# Mutating a minibinder against a DUF86 domain-containing protein

The target was a DUF86 domain-containing protein from an Actinomycetota bacterium.

Target sequence: MIDKLAIERKLMDLNKNIKMLEELRRITFDDLKNSLKDQWAVFYGLQISIQIVIDTGNHILAALQENQVEEYADIIDKLGIKKIIPEEFAKRIRGMAGLRNLLVHEYGIINVEKIFYVLQNDIDDFQEFKNYIIKYLDLNI

Starting binder sequence: SLAEEVIEVLERMRPYLTDAEFEELVDAAREIAAVKESLSEALREVFRVMRKMRGPWLSPEEEERRRR

Nothing here was measured: every structure and every effect on binding was a model's prediction.

## Met13Phe, Glu37Ser and Phe47Tyr

We first compared the binder carrying Met13Phe, Glu37Ser and Phe47Tyr with the starting design, and predicted binding favored the start by a wide margin. The variant could not be placed reliably on the target.

Originally, Met13 in the binder's first helix lay against the target's Glu113, Lys114 and Tyr117. Phe47, in the third helix, met the target's Phe116 and Tyr117, while Glu37 sat in a loop without a lasting contact. Enlarging two neighbors of Tyr117 at once may have crowded the interface, but no single mutation could be blamed.

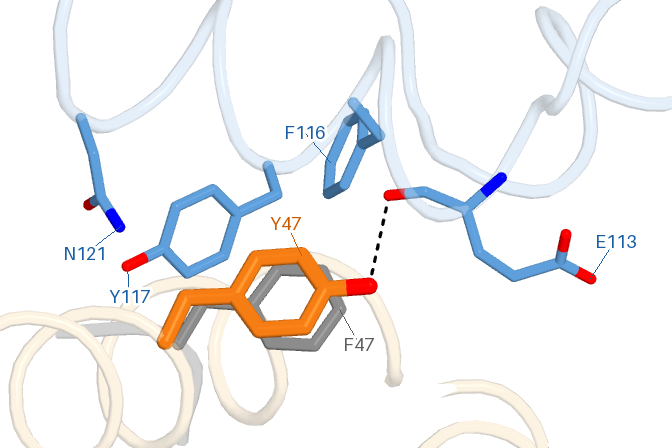
Phe47Tyr beside the target's Glu113, Phe116, Tyr117 and Asn121, with the old side chain gray, the new one orange and target residues blue. In every panel, a dashed line is a polar contact in that particular model; the text counts only contacts that most of the models share.

## Val9Thr, Ser40Lys and Arg48Tyr

For this binder, Val9Thr, Ser40Lys and Arg48Tyr together were predicted to hinder binding severely, and no dependable complex emerged.

The binder's Val9 had rested against the target's Phe29 and Glu113. Ser40 had touched the target's Thr28 and hydrogen-bonded to the backbone of Phe29, whereas Arg48 only grazed Asn121. Threonine brought a polar group to a greasy contact, and lysine was a long replacement for a short hydrogen-bonding residue. Either might have hurt, as might the loss of the arginine.

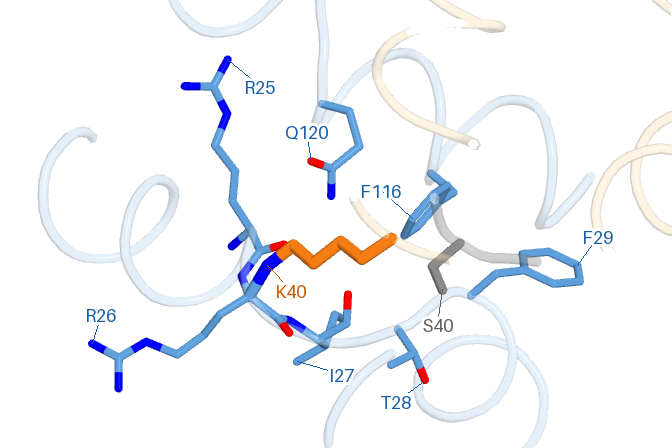
Ser40Lys with nearby target residues, including Thr28, Phe29, Phe116 and Gln120.

## Arg12Gly

Introduced into the binder's first helix, Arg12Gly gave a predicted affinity that was badly compromised.

Arg12 had leaned on the target's Glu113 and formed a salt bridge with it. Glycine only brushed Glu113 and Asn111, and the binder's Glu5 now came close to the target's Asp30, negative against negative. Glycine also tends to destabilize helices, so the cost could have come from having no side chain at all, rather than from losing the charge.

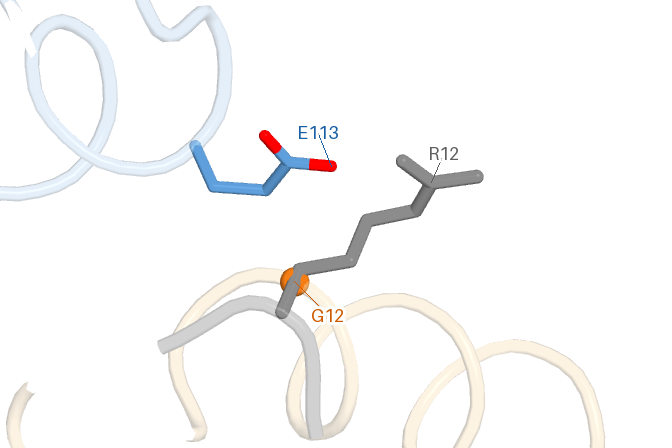
Arg12Gly beside the target's Glu113.

## Met50Trp, Trp57Tyr and Glu61Tyr

The grip of the Met50Trp, Trp57Tyr and Glu61Tyr variant was predicted to loosen sharply, and its position on the target became uncertain.

Look at what the binder's Trp57 had been doing. From a loop, it nestled among the target's Ile93, Gly95, Met96, Val118 and Phe126, and hydrogen-bonded to Asp122 and Asp125. Tyrosine would probably fill that largely hydrophobic site less well. But the variant also enlarged Met50, which lay against the target's Tyr117, and removed Glu61's salt bridge to the target's Arg94, so the damage may have been shared.

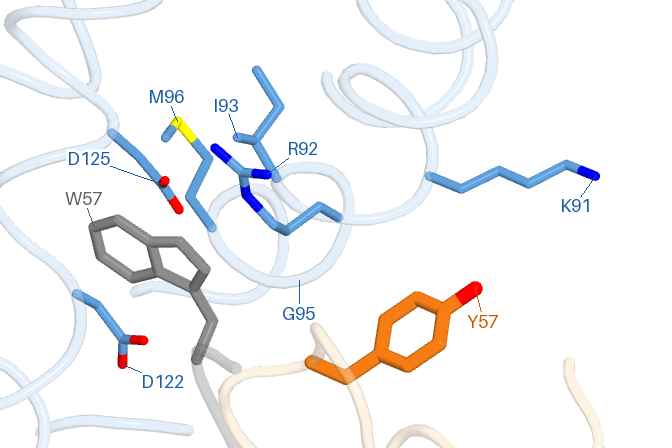
Trp57Tyr, overlaid on the earlier design's pose, near target residues including Ile93, Met96, Asp122 and Asp125.

## Tyr16Phe

Between Tyr16Phe and the best design so far, still the starting one, a large advantage in predicted binding went to the latter.

Both rings, at this position in the binder's first helix, lay against the target's Lys114, so the contacts did not explain the drop. The only chemical difference was a hydroxyl, which suggested that a polar tip was useful beside that lysine.

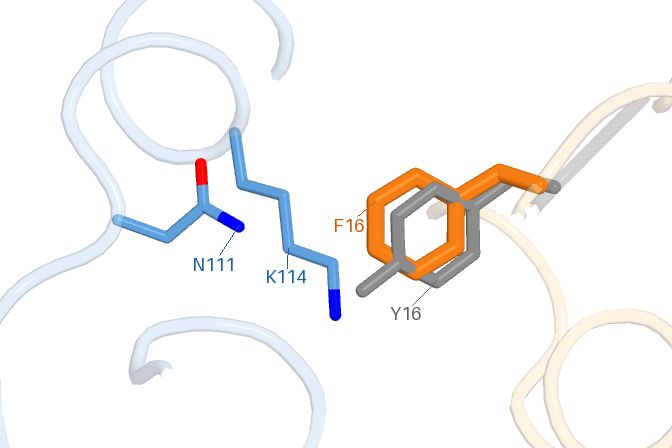
Tyr16Phe near the target's Asn111 and Lys114.

## Glu61Asp

For this binder, Glu61Asp was predicted to be roughly binding-neutral, and it was not carried forward.

Glu61, in the binder's fourth helix, had both nestled against the target's Arg94 and formed a salt bridge with it. The shorter aspartate gave up the snug contact but kept the bridge. Charge apparently mattered more here than length.

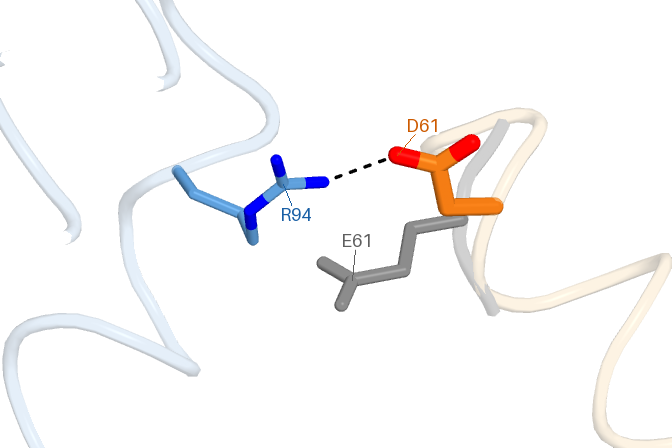
Glu61Asp beside the target's Arg94.

## Arg12Ser, Phe47Tyr and Glu63Ala

Introduced together, Arg12Ser, Phe47Tyr and Glu63Ala gave an improved predicted affinity, and this variant became the best design so far.

The binder's Tyr47 kept the ring contacts with the target's Phe116 and Tyr117 and the backbone hydrogen bond to Asn121. It added a hydrogen bond to the backbone of Glu113. Ser12 still touched Glu113, so the salt bridge there was dispensable in this setting. Position 63 made no lasting target contact before or after.

The new hydrogen bond was an appealing explanation, but it was not isolated. Remember that Phe47Tyr had also appeared, with different partners, in the much poorer first variant.

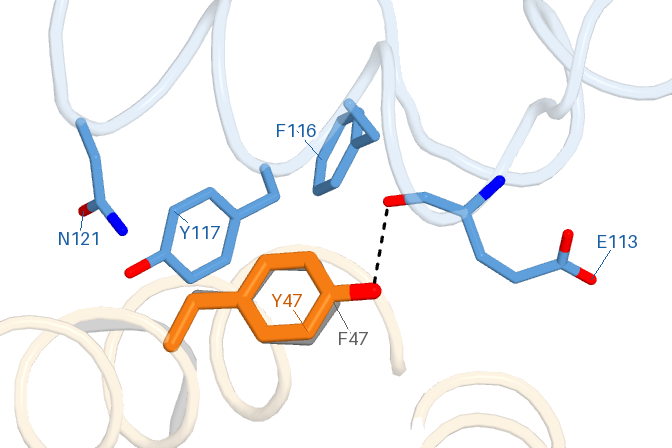
Phe47Tyr with the target's Glu113, Phe116, Tyr117 and Asn121.

## Arg48Ala

The Arg48Ala variant's modelled grip on the target loosened greatly relative to that new best design.

In the binder's third helix, arginine and alanine alike only skimmed the target's Asn121, so the contacts offered no explanation. The arginine may have supported the binder's own fold or charge balance. A marginal contact did not make a residue safe to change.

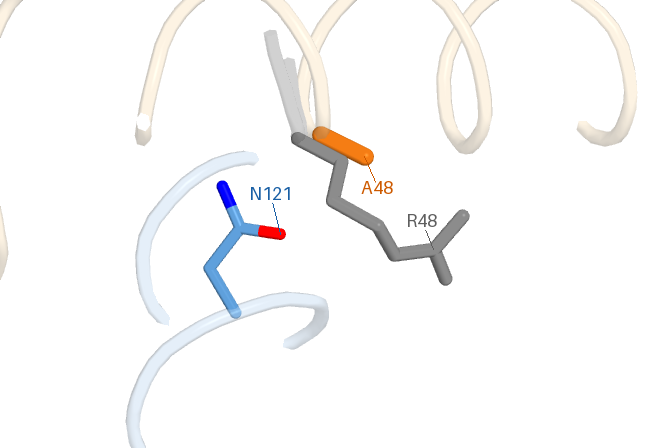
Arg48Ala near the target's Asn121.

## Glu61Met

Setting Glu61Met against the best design so far, we saw a large predicted binding advantage for the existing design.

Methionine was similar in length to the binder's glutamate but could not form its salt bridge with the target's Arg94, and no reliable binding arrangement was found. Aspartate had been tolerated here, so the likeliest reading was that this position needed a negative charge.

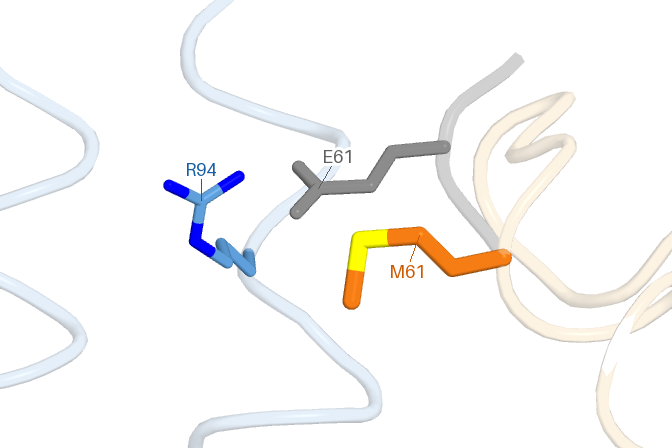
Glu61Met beside the target's Arg94.

## Tyr16Ile, Tyr47Phe and Leu58Phe

For this binder, the combination of Tyr16Ile, Tyr47Phe and Leu58Phe was expected to hinder binding greatly.

In the best design so far, Tyr16 hydrogen-bonded to the target's Lys114 and touched Leu102. Isoleucine merely rested against Lys114. Phe47 kept its ring contacts but lost the hydrogen bonds to the target's Glu113 and Asn121. In the binder's loop, Phe58 retained leucine's contacts with the target's Lys114, Tyr117 and Val118, and also reached Leu102.

Elsewhere, the binder's Ser12, Met13 and Leu43 lost touch with the target's Glu113, Tyr117 and Phe116, respectively. The added hydrophobic contact apparently could not make up for these losses, though the mutations' separate roles remained unknown.

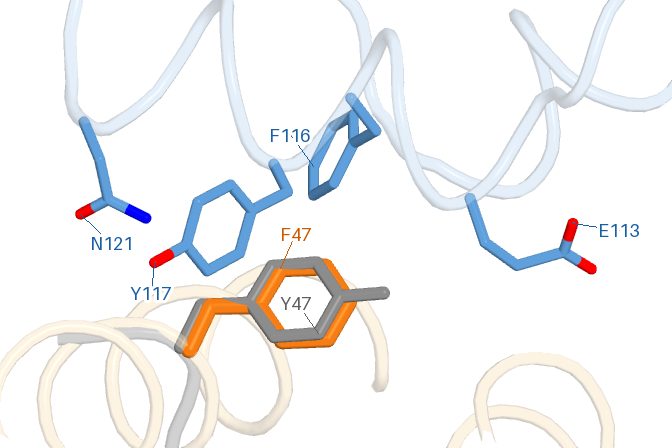
Tyr47Phe with the target's Glu113, Phe116, Tyr117 and Asn121.

## Gly55Ala

Introduced into the binder, Gly55Ala left the computed affinity severely compromised, with no trustworthy placement on the target.

Gly55 sat in the loop leading to Trp57, and its backbone hydrogen-bonded to the target's Tyr117. Glycine can adopt backbone angles that other residues find costly. Even a methyl group may therefore have reshaped the loop and displaced the tryptophan.

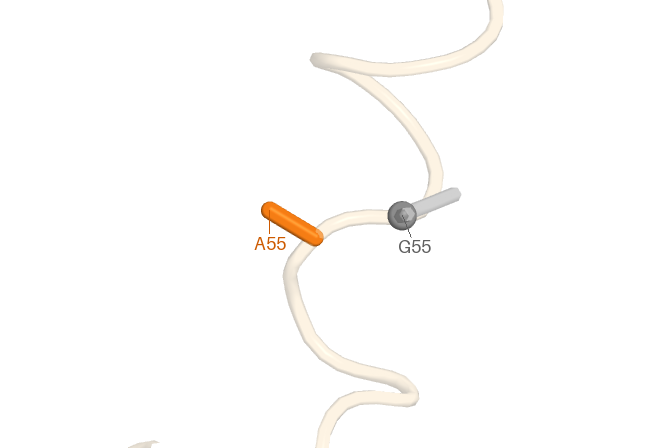
Gly55Ala, overlaid on the earlier design's pose, with no target residue near enough to be drawn.

## Ser40Ala, Arg51Phe and Pro56Met

The grip of the Ser40Ala, Arg51Phe and Pro56Met variant was predicted to loosen drastically, and the model could not settle on a complex.

Alanine removed the hydroxyl from the binder's Ser40, which had hydrogen-bonded to the backbone of the target's Phe29. Phenylalanine relieved Arg51's like-charge approach to the target's Arg92, but gave up its salt bridge with Asp122. Methionine replaced a proline that had touched Arg92 and probably stiffened the loop. Any of these could have contributed.

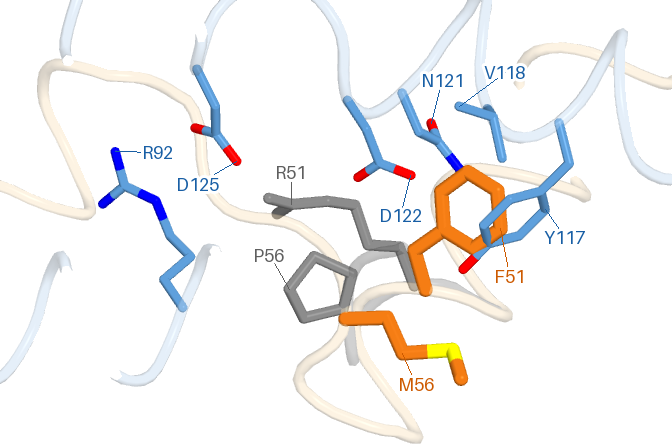
Arg51Phe and Pro56Met, overlaid on the earlier design's pose, near target residues including Arg92, Tyr117, Asn121 and Asp122.

## Arg44Lys

When we compared Arg44Lys with the best design so far, the advantage in predicted binding went to the variant, and the mutation was kept.

Arg44, in the binder's third helix, had lain against the target's Phe116 and Gln120 and hydrogen-bonded to Gln120. Lysine stayed against both but dropped the hydrogen bond, so the contacts did not account for the gain. Perhaps the slimmer side chain fitted more easily while preserving the positive charge.

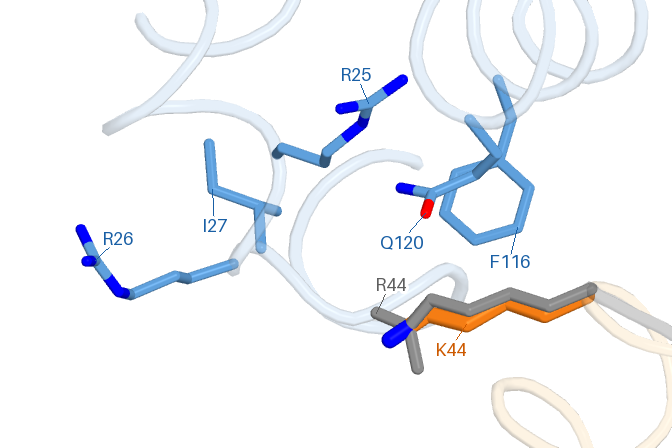
Arg44Lys with nearby target residues, including Arg26, Phe116 and Gln120.

## Ser12Gly, Met13Phe and Tyr47Phe

For the binder now carrying Lys44, Ser12Gly, Met13Phe and Tyr47Phe together were predicted to hinder binding.

Gly12 lost serine's contact with the target's Glu113 and only grazed Lys114. Phe13 met the same target residues as methionine had. Phe47 gave up the hydrogen bond to the backbone of Glu113, and the binder's Leu43 again parted from the target's Phe116. This fitted a preference for a side chain at position 12 and a hydroxyl at 47, without separating the two.

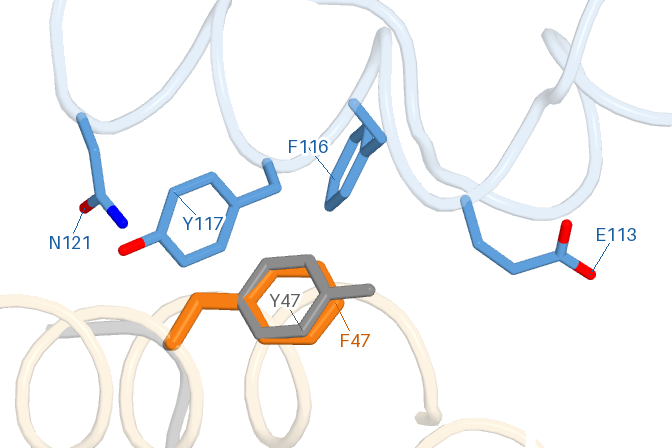
Tyr47Phe beside the target's Glu113, Phe116, Tyr117 and Asn121.

## Met50Glu

Introduced into the binder's third helix, Met50Glu gave a heavily compromised predicted affinity, and the binder no longer docked convincingly.

Met50 had lain against the target's Tyr117. Glutamate put a charge at that nonpolar contact, where shedding water would probably be costly. The earlier variant containing tryptophan here had also fared poorly, consistent with a preference for a flexible, medium-sized hydrophobic residue.

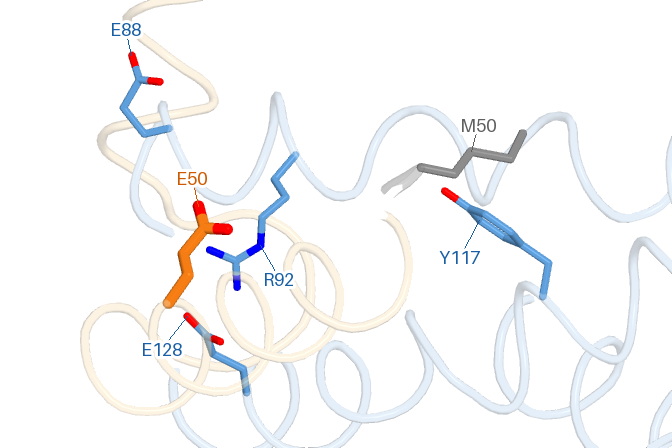
Met50Glu, overlaid on the earlier design's pose, with the target's Glu88, Arg92, Tyr117 and Glu128.

## Lys44Phe

The Lys44Phe variant's grip on the target was computed to loosen markedly, and its binding position was left in doubt.

The binder's Lys44 had rested against the target's Phe116 and Gln120, so an aromatic partner might have seemed reasonable. Yet both arginine and lysine had done much better. The site appeared to prefer a flexible, positively charged chain over a rigid ring.

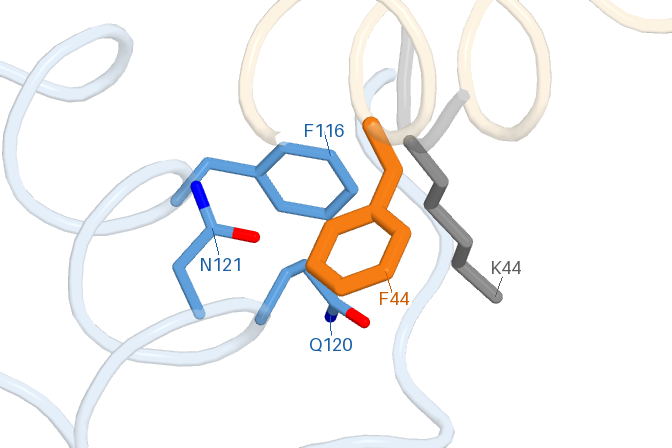
Lys44Phe, overlaid on the earlier design's pose, near the target's Phe116, Gln120 and Asn121.

## Asp27Glu

Between Asp27Glu and the best design so far, predicted binding favored the existing design.

This position in the binder's second helix made no lasting target contact with either residue, and the charge was unchanged. The interface contacts gave no reason for the decline.

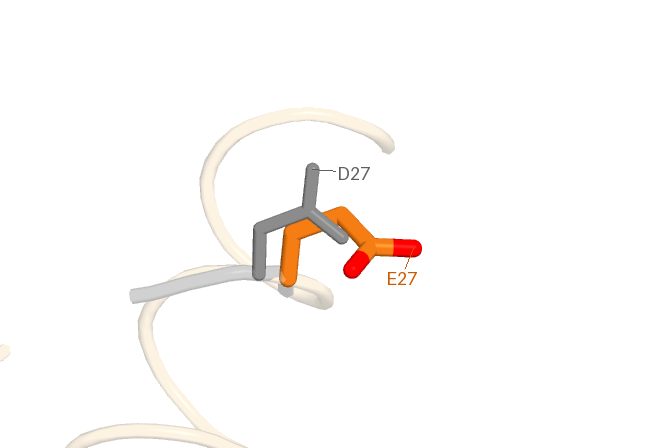
Asp27Glu, with no target residue close enough to appear.

## What this target wants from a binder

The best design overall carried Arg12Ser, Arg44Lys, Phe47Tyr and Glu63Ala. It was predicted to bind far better than the start, with a confidently modelled interface.

Final binder sequence: SLAEEVIEVLESMRPYLTDAEFEELVDAAREIAAVKESLSEALKEVYRVMRKMRGPWLSPEEAERRRR

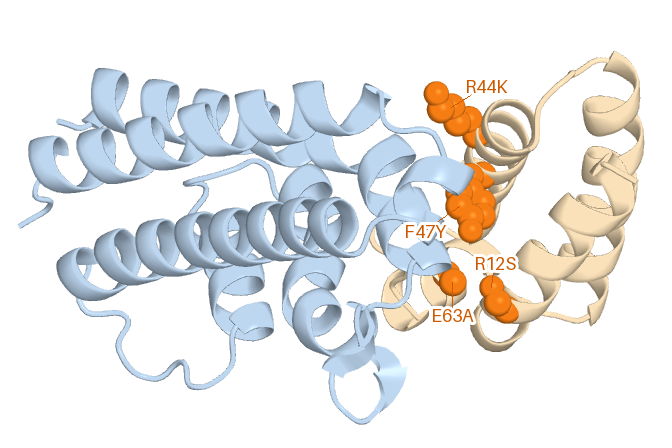
The final complex, with the target pale blue, the binder pale orange and side chains that differ from the start as orange spheres.

The predictions favored a hydrophobic center, with the binder's Met13, Tyr47, Met50 and Leu58 gathered around the target's Tyr117. On one side, the binder's Val9, Leu39 and Leu43 covered the target's Phe29, while Ser40 hydrogen-bonded to its backbone. On the other, a loop containing Gly55 and Pro56 set Trp57 among the target's Ile93, Met96, Val118 and Phe126. Many of these positions were changed only in combination, or never, so their individual importance remained an inference.

Around that center, the predictions favored specific polar partners: tyrosine at binder position 16 for the target's Lys114, tyrosine at 47 for the backbone of Glu113, and an acid at 61 for Arg94. Lysine was preferred at 44, beside the target's Phe116 and Gln120. Arg51 paired with the target's Asp122, and serine sufficed at 12.

They argued against glycine at binder position 12, phenylalanine at 16 or 44, glutamate at 50, alanine at 55 and an uncharged residue at 61. They also favored leaving Asp27 and Arg48 alone, even though those residues had little or no contact with the target.